# Recognition of a head fiber protein by a helical minibinder

The target was a head fiber protein from Porphyromonas, possibly a single domain of it. Its binding site consisted mostly of loops, where a hydrophobic stretch with accessible backbone groups adjoined a cluster of charged side chains.

Target sequence: MMKITYNKDTAQGAKEIWREDTVRVDSGGYNLDTTGLTDGSTVDKGTPLVVDFEKRTAKVAKGADESKTNRLLYAGVKVESGATITAVNAADEVRAEIIPLSDAVVKALQANGRFLFLKNPASV

Starting minibinder, 64 residues: SDEEDDDDPEHAVYKKNVTEQARAYPNIGRNILRRLKANKRKSKRMRRRIRFLERLLREMAAAA

Modelled complex:
Amino acid sequence: MMKITYNKDTAQGAKEIWREDTVRVDSGGYNLDTTGLTDGSTVDKGTPLVVDFEKRTAKVAKGADESKTNRLLYAGVKVESGATITAVNAADEVRAEIIPLSDAVVKALQANGRFLFLKNPASV
Amino acid sequence: SDEEDDDDPEHAVYKKNVTEQARAYPNIGRNILRRLKANKRKSKRMRRRIRFLERLLREMAAAA
């Protein structure tokens, strides 16, 4: 299961995953590659993505693909044929304590140079 | 060197995280600074972060 559970019983809607006024998204959407996803399920905001810019497709970064992460999902989307997504290409203050992203994902986005991750000082 | 209040735990966490990440990935610091400076409205928090980033990047360039 590749769903991130951060949006439920976590610390909650008062804390944002990122600062929206500093978030930048790609113009246009990408077609969601639903291979391996459960039809009718939800892919949550902040899910790591591997976007293929030539095909204009996005797949969820799982397992070995996590090191290829180049975007984050801007808004949750229902898995269904023809689904499209909006991809975040830069974000300041991504809250690592709200989105438990793997080290591979974090490193790939840091190497991109457009993502800053903040950790909770009490949770160091 | 800082006008920032070191008693502000949010700013202290920011400085620590940015310093570690920008040292490993220098483009992070440059890109954040550019994005912060591009905002039309700048809060006190943003201005403090801009000054910190400018100093950090200057120090990193001098050490190279």
């Amino acid at each position: 299961m590749m769903k991130i559970t951060y949006n439920k019983d976590t610390a909650q809607g008062a804390k944002e995953i990122w600062r929206e006024d500093t978030v930048r998204v790609d113009s246009g959407g990408y077609n969601l590659d639903t291979t391996g996803l459960t039809d009718g399920s939800t892919v949550d905001k902040g899910t790591p993505l591997v976007v293929d810019f030539e095909k204009r497709t996005a797949k969820v970064a799982k397992g070995a693909d996590e090191s290829k992460t180049n975007r984050l999902l801007y808004a949750g989307v229902k898995v269904e044929s023809g689904a499209t997504i909006t991809a975040v290409n830069a974000a300041d203050e991504v809250r690592a304590e709200i989105i438990p992203l793997s080290d591979a994902v974090v490193k790939a986005l840091q190497a991109n140079g457009r993502f800053l991750f903040l950790k909770n000082p009490a949770s160091v | 060197s800082d006008e920032e209040d070191d008693d502000d735990p949010e700013h202290a966490v920011y400085k620590k995280n940015v310093t570690e990440q920008a040292r490993a990935y220098p483009n992070i610091g440059r890109n954040i600074l550019r994005r912060l400076k591009a905002n039309k409205r700048k809060s006190k928090r943003m201005r403090r972060r801009i000054r910190f980033l400018e100093r950090l990047l200057r120090e990193m360039a001098a050490a190279a």

All structures and binding effects described here came from computation, not experiment.

Initially, binder helices 2 and 3 gathered around target Leu116, while helix 4 faced target Arg19 and Glu93. Every mutation was made in the binder, and each mutant was built from and compared with the template, the best design up to that point.

## Valine 13 to isoleucine and isoleucine 28 to valine

This mutant enlarged Val13, which rested on target Pro121, and shortened Ile28, which lay against target Gln110 and Gly113. Predicted binding was greatly reduced, and no reliable bound structure emerged. At least one position may have been sensitive to size, although both remained hydrophobic.

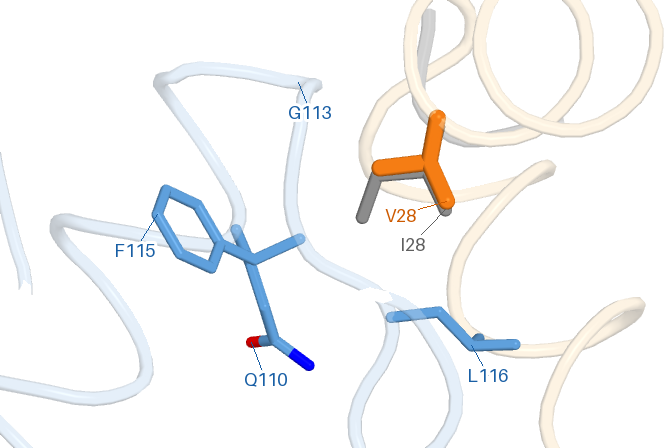
Isoleucine 28 to valine near target Gln110 and Gly113, with the old side chain gray, the new one orange and target residues blue. In every panel, a dashed line is a polar contact in that particular model; the discussion ignores those that don't recur across predictions.

## Tyrosine 14 to methionine

A flexible thioether replaced the ring of Tyr14, which contacted target Leu116. The mutation was computed to be unfavorable. Met14 met target Leu118 instead, while binder Ile28 reached target Leu116 and binder Arg45 formed salt bridges with target Asp21 and Glu93. These gains apparently did not make up for the broad aromatic surface.

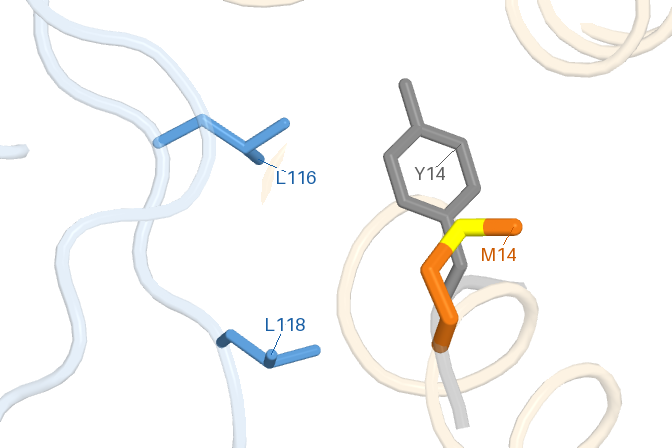
Tyrosine 14 to methionine beside target Leu116 and Leu118.

## Asparagine 31 to glutamine and methionine 46 to serine

Binder Asn31 hydrogen-bonded to the backbone of target Gly113, whereas Met46 only grazed target Asp21. The pair of mutations was computed to be strongly unfavorable, leaving the binder's placement uncertain. A longer amide may have overshot its backbone partner, though the serine could also have contributed.

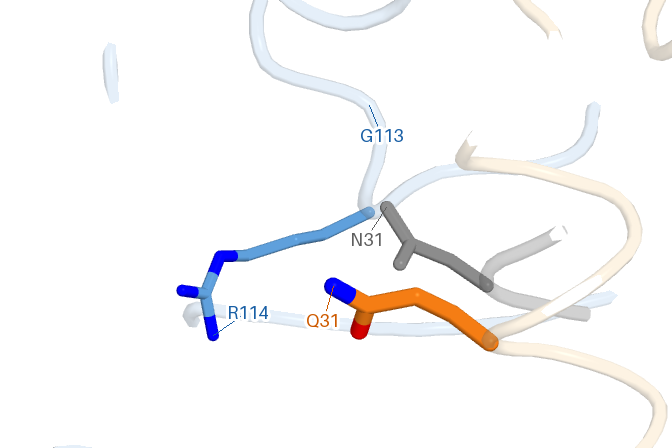
Asparagine 31 to glutamine near target Gly113 and Arg114.

## Tyrosine 25 to histidine and asparagine 27 to glycine

Tyr25, in a binder loop, covered target Gln110 and Ala111, and nearby Asn27 brushed target Gly113. With both replaced, predicted binding was sharply reduced and the complex could not be modelled with confidence. Histidine offered less packing surface and glycine could have loosened helix 3, so either might have been responsible.

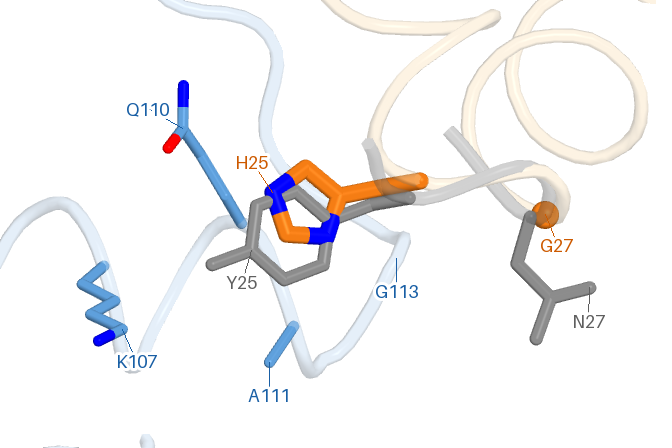
Tyrosine 25 to histidine and asparagine 27 to glycine, with target Gln110, Ala111 and Gly113.

## Asparagine 17 to valine and asparagine 31 to serine

Both binder asparagines hydrogen-bonded to the target backbone, Asn17 at target Lys119 and Asn31 at target Gly113. The former also touched target Leu118. Their replacement greatly reduced predicted binding, and no dependable complex resulted. Both bonds were probably at risk, since valine's side chain cannot hydrogen-bond and serine has a shorter reach.

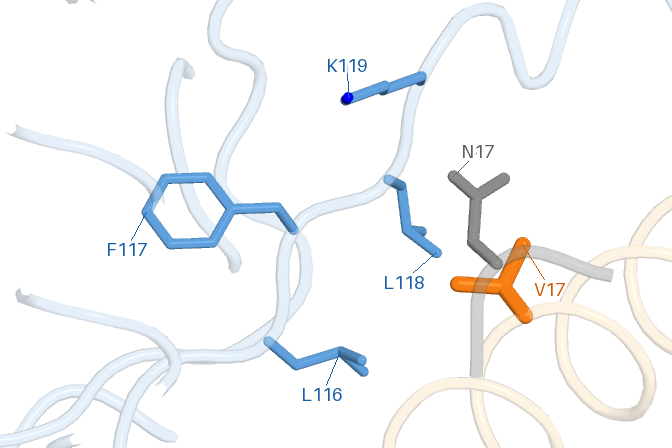
Asparagine 17 to valine alongside target Leu118 and Lys119.

## Isoleucine 28 to histidine and arginine 35 to asparagine

Binder Ile28 sat against target Gln110 and Gly113, while Arg35 contacted target Ala90 and paired with target Asp92. The mutant was computed to be highly unfavorable, and its binding geometry was unresolved. A polar ring in a packing position, or the loss of arginine's reach and charge, could have been the cause.

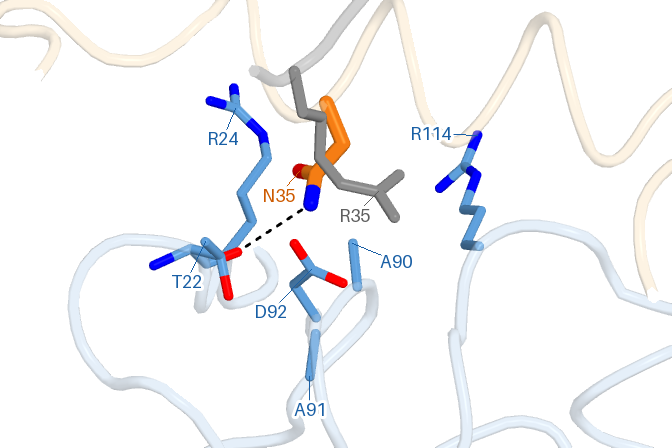
Arginine 35 to asparagine among target Arg24, Ala90 and Asp92.

## Glutamine 21 to phenylalanine and asparagine 27 to lysine

Binder Gln21 lay across target Leu116 and Phe117, hydrogen-bonding to the latter's backbone and to target Gln110. Binder Asn27 scarcely met target Gly113. Predicted binding was severely reduced, with no trustworthy bound arrangement. The likelier cause was phenylalanine, which could make neither of glutamine's bonds.

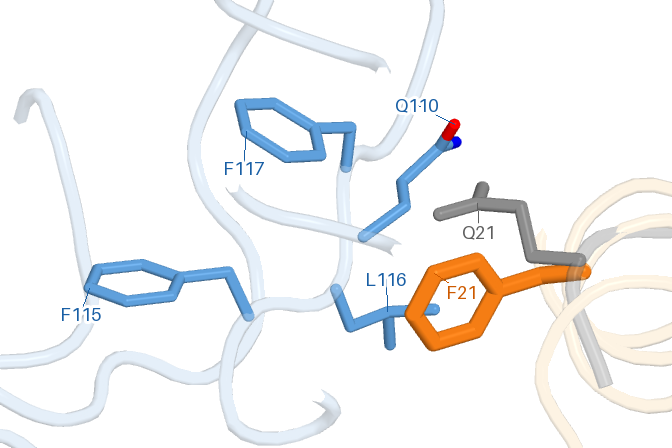
Glutamine 21 to phenylalanine, superimposed on the template's pose, near target Gln110, Leu116 and Phe117.

## Asparagine 17 to leucine and glutamine 21 to lysine

These mutations replaced the binder amides bonded to the backbone of target Lys119 and Phe117, respectively. Together they were computed to be very unfavorable, and the binder found no convincing position. Leucine's side chain is nonpolar and lysine's only donates hydrogen bonds, so neither was likely to imitate an amide, which both donates and accepts.

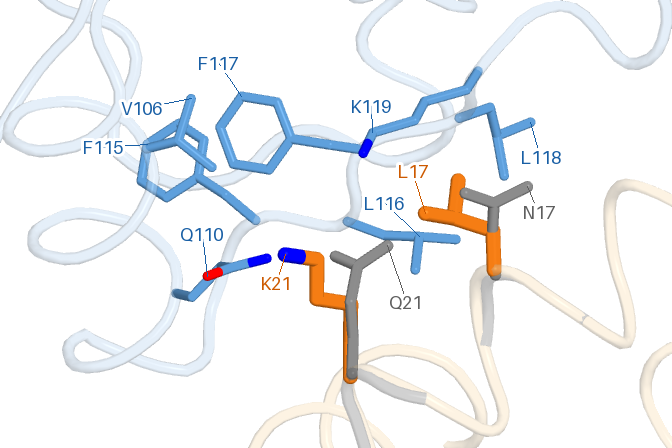
Asparagine 17 to leucine and glutamine 21 to lysine, overlaid on the template's pose, with target Gln110, Phe117 and Lys119.

## Valine 13 to methionine and isoleucine 28 to tyrosine

Larger side chains replaced Val13, next to target Pro121, and Ile28, next to target Gln110 and Gly113. Predicted binding was reduced by a wide margin, and no contacts could be assigned reliably. Alongside the earlier mutants, this suggested a need for particular shapes, although neither position had been changed alone.

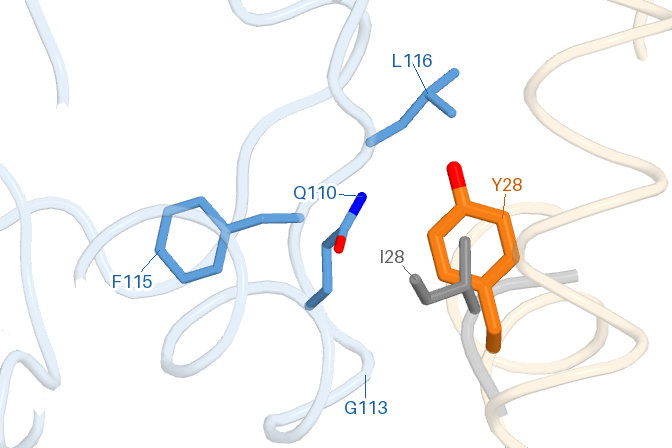
Isoleucine 28 to tyrosine beside target Gln110, Gly113 and Leu116.

## Lysine 16 to alanine and asparagine 39 to lysine

Binder Lys16 had no consistent target contact, and loop residue Asn39 only skimmed target Asp21. The double mutation improved predicted binding, and this mutant became the template. Ala16 stayed out of the interface, while Lys39 hydrogen-bonded to the backbone of target Asp21. Lysine's reach plausibly helped, as might alanine's preference for helices.

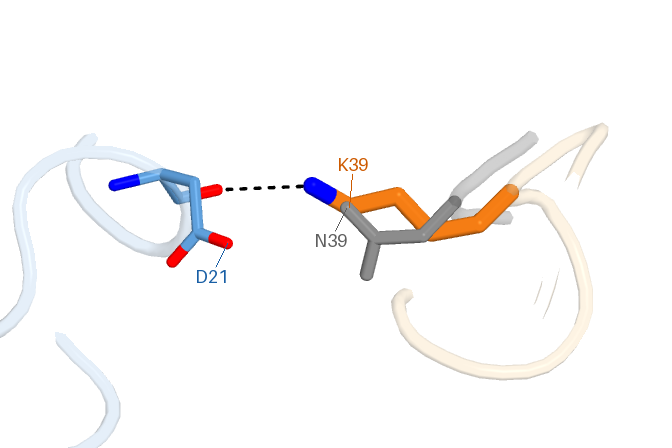
Asparagine 39 to lysine next to target Asp21.

## Glutamate 10 to aspartate and tyrosine 25 to phenylalanine

Binder Glu10 formed a salt bridge with target Arg19, close to the like-charged target Glu93, and Tyr25 rested on target Gln110 and Ala111. The mutant was computed to be unfavorable. Phe25 kept the ring's contacts, but Asp10 no longer engaged the target steadily. The shorter acid was a plausible cause, though the missing tyrosine hydroxyl could also have mattered.

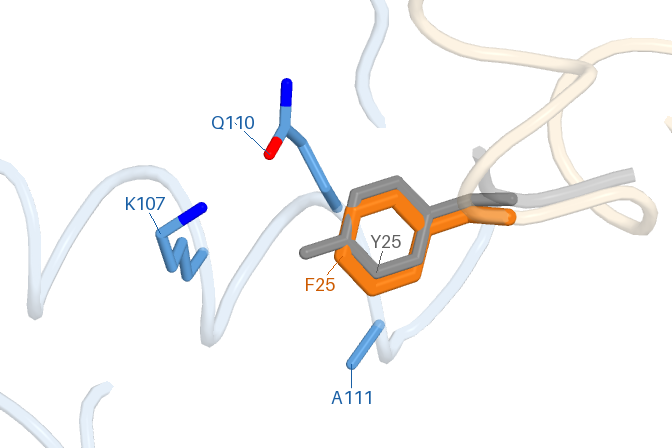
Tyrosine 25 to phenylalanine with target Lys107, Gln110 and Ala111.

## Valine 18 to leucine

This mutation lengthened Val18, which touched target Leu116. Predicted binding was improved, and the leucine was carried forward. Leu18 kept the same partner, and binder Tyr14 gained a contact with target Glu93. Leucine may have filled the space more completely or stabilized helix 2, since it suits helices better than valine does.

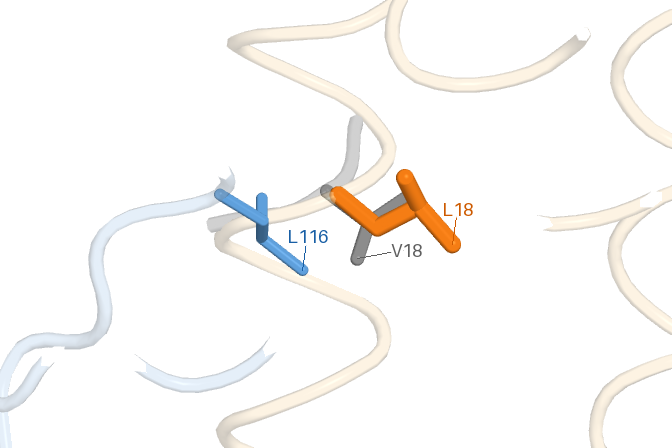
Valine 18 to leucine against target Leu116.

## Arginine 35 to valine and arginine 45 to aspartate

In this template, Arg35 leaned on target Arg24 and paired with target Asp92, while binder Arg45 lay near the similarly charged target Arg19. Exchanging both reduced predicted binding. Binder Asp45 gained a salt bridge to target Arg19, but Val35 hardly reached target Thr22 and Ala90, and binder Glu10 lost its own bridge to target Arg19. The loss of reach at position 35 may have outweighed the new charge pairing.

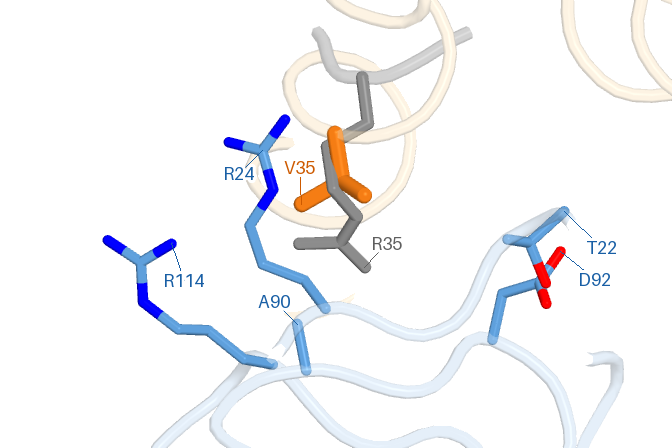
Arginine 35 to valine near target Thr22, Arg24, Ala90 and Asp92.

## Glutamine 21 to tyrosine and arginine 49 to tyrosine

Binder Gln21 still bonded to target Gln110 and Phe117, and Arg49 formed a salt bridge with target Glu93 near target Arg19. The two tyrosines were computed to be strongly unfavorable, yielding no credible complex. The rings probably could not reproduce these polar interactions, though their separate effects were unknown.

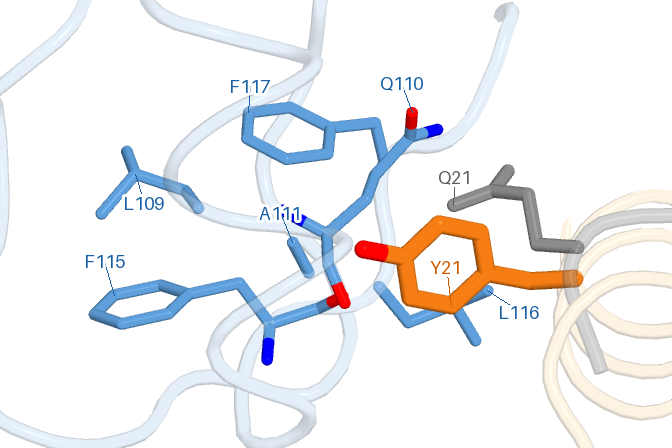
Glutamine 21 to tyrosine, placed on the template's pose, with target Gln110, Leu116 and Phe117.

## Leucine 18 to isoleucine and lysine 39 to glutamine

Binder Leu18 contacted target Leu116, and Lys39 bonded to the backbone of target Asp21. In the mutant, predicted binding was greatly reduced and the binder's orientation was uncertain. Isoleucine branches near the backbone like the earlier valine, and glutamine is a neutral amide like the earlier asparagine, so either may have undone a previous gain.

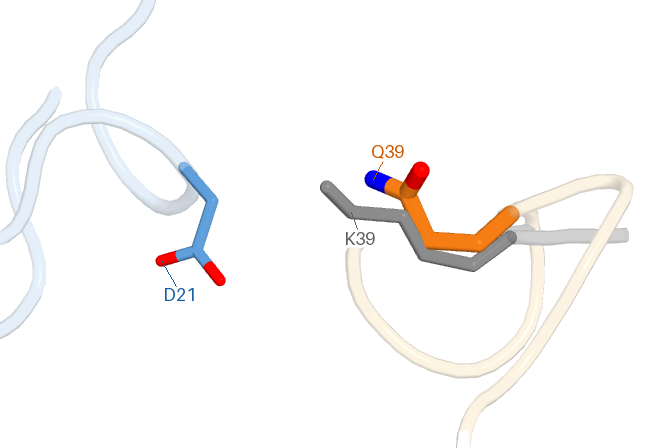
Lysine 39 to glutamine, superimposed on the template's pose, beside target Asp21.

## Leucine 18 to glutamate and glutamine 21 to tyrosine

Both original residues lay against target Leu116, with Gln21 also bonding to target Gln110 and Phe117. This combination was computed to be highly unfavorable, and no well-defined complex was obtained. A charge beside a hydrophobic surface was probably costly, as was another loss of the amide at position 21.

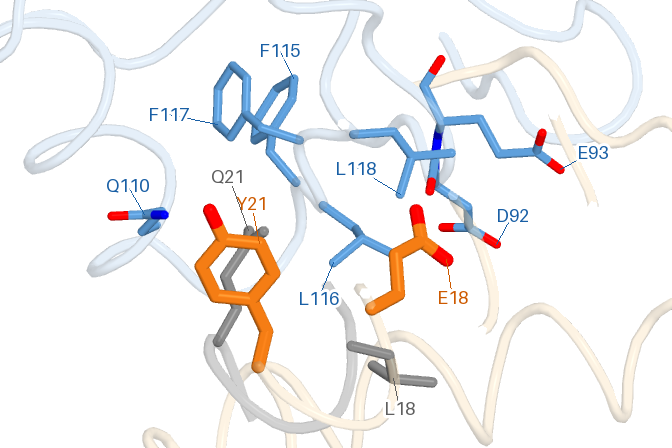
Leucine 18 to glutamate and glutamine 21 to tyrosine, overlaid on the template's pose, around target Gln110, Leu116 and Phe117.

## Isoleucine 32 to threonine and arginine 49 to lysine

Binder Ile32 pressed against target Asp92 and Leu116, while Arg49 paired with target Glu93 near target Arg19. The mutant was computed to be favorable and became the template. Lys49 kept arginine's charge partners, and Thr32 made only faint contact.

Elsewhere, binder Tyr14 gained a hydrogen bond to target Asp92, binder Val13 reached target Leu118, and binder Arg35 met target Ala90. Binder Glu10 and Arg35 lost their salt bridges to target Arg19 and Asp92, respectively. The smaller threonine may have let its neighbors resettle, but the contacts did not clearly explain the net gain.

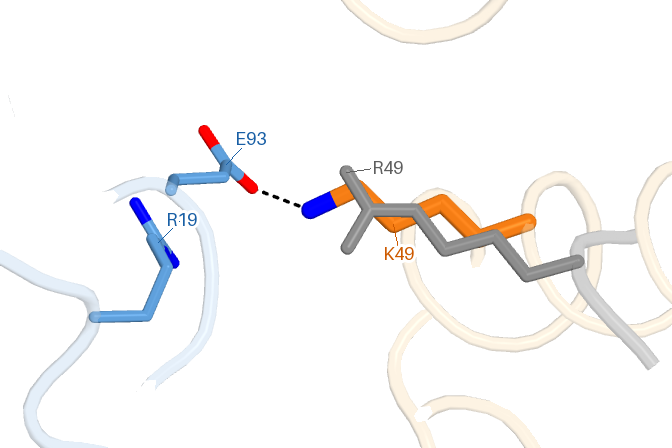
Arginine 49 to lysine near target Arg19 and Glu93.

## Leucine 36 to phenylalanine and lysine 39 to leucine

Binder Leu36 lightly touched target Thr22 and Asp92. Binder Lys39 lay along target Asp21 and Thr22 and retained its backbone bond. Predicted binding was sharply reduced, with no reliable model of the interface. Leucine could not supply that bond, and phenylalanine may have crowded the surface.

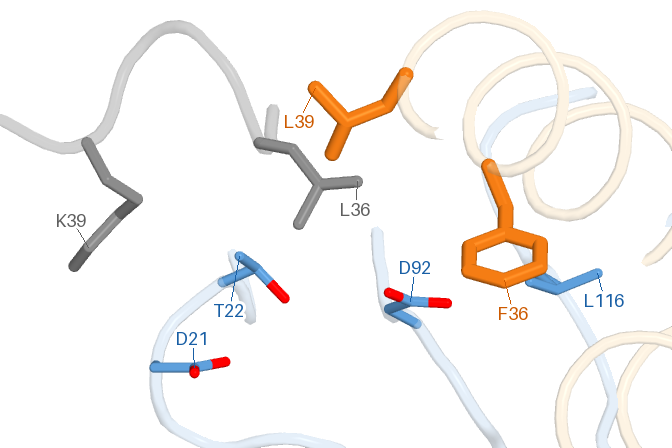
Leucine 36 to phenylalanine and lysine 39 to leucine, placed on the template's pose, with target Asp21, Thr22 and Asp92.

## The final design and the target's preferences

The best design combined lysine 16 to alanine, valine 18 to leucine, isoleucine 32 to threonine, asparagine 39 to lysine and arginine 49 to lysine. Its predicted binding was greatly improved over the start, and its interface was modelled with confidence.

Final sequence: SDEEDDDDPEHAVYKANLTEQARAYPNIGRNTLRRLKAKKRKSKRMRRKIRFLERLLREMAAAA

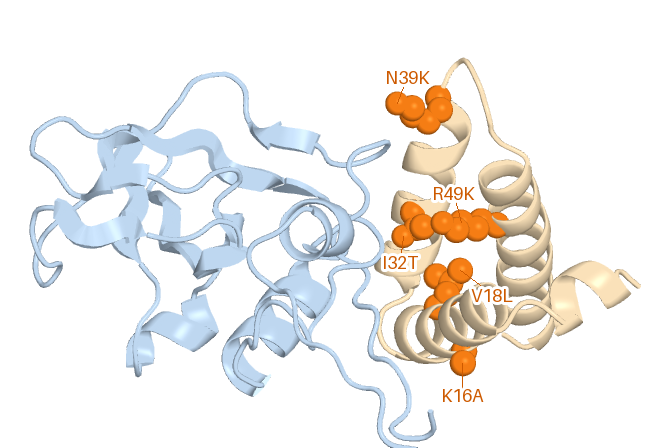
The final complex, with the target pale blue, the binder pale orange and side chains that differ from the start as orange spheres.

The predictions favored a binder that surrounded target Leu116 with an aromatic Tyr14, a leucine at position 18 and an isoleucine at 28, flanked by binder Val13 and Tyr25. They also favored keeping amides at binder positions 17, 21 and 31, bonded to the backbone of target Lys119, Phe117 and Gly113. Toward the target's charged residues, the preferred binder had long side chains in Glu10, Arg35, Lys39 and Lys49, together with a small Thr32. Only the preferences at positions 14 and 18 rested on single mutations, and the rest were inferred from pairs.

The predictions argued against replacing the backbone-binding amides, placing charge against target Leu116, or shortening binder residues 10, 35 and 39. Extra salt bridges did not ensure better predicted binding, which appeared to depend more on close hydrophobic fit and well-placed hydrogen bonds to the target backbone.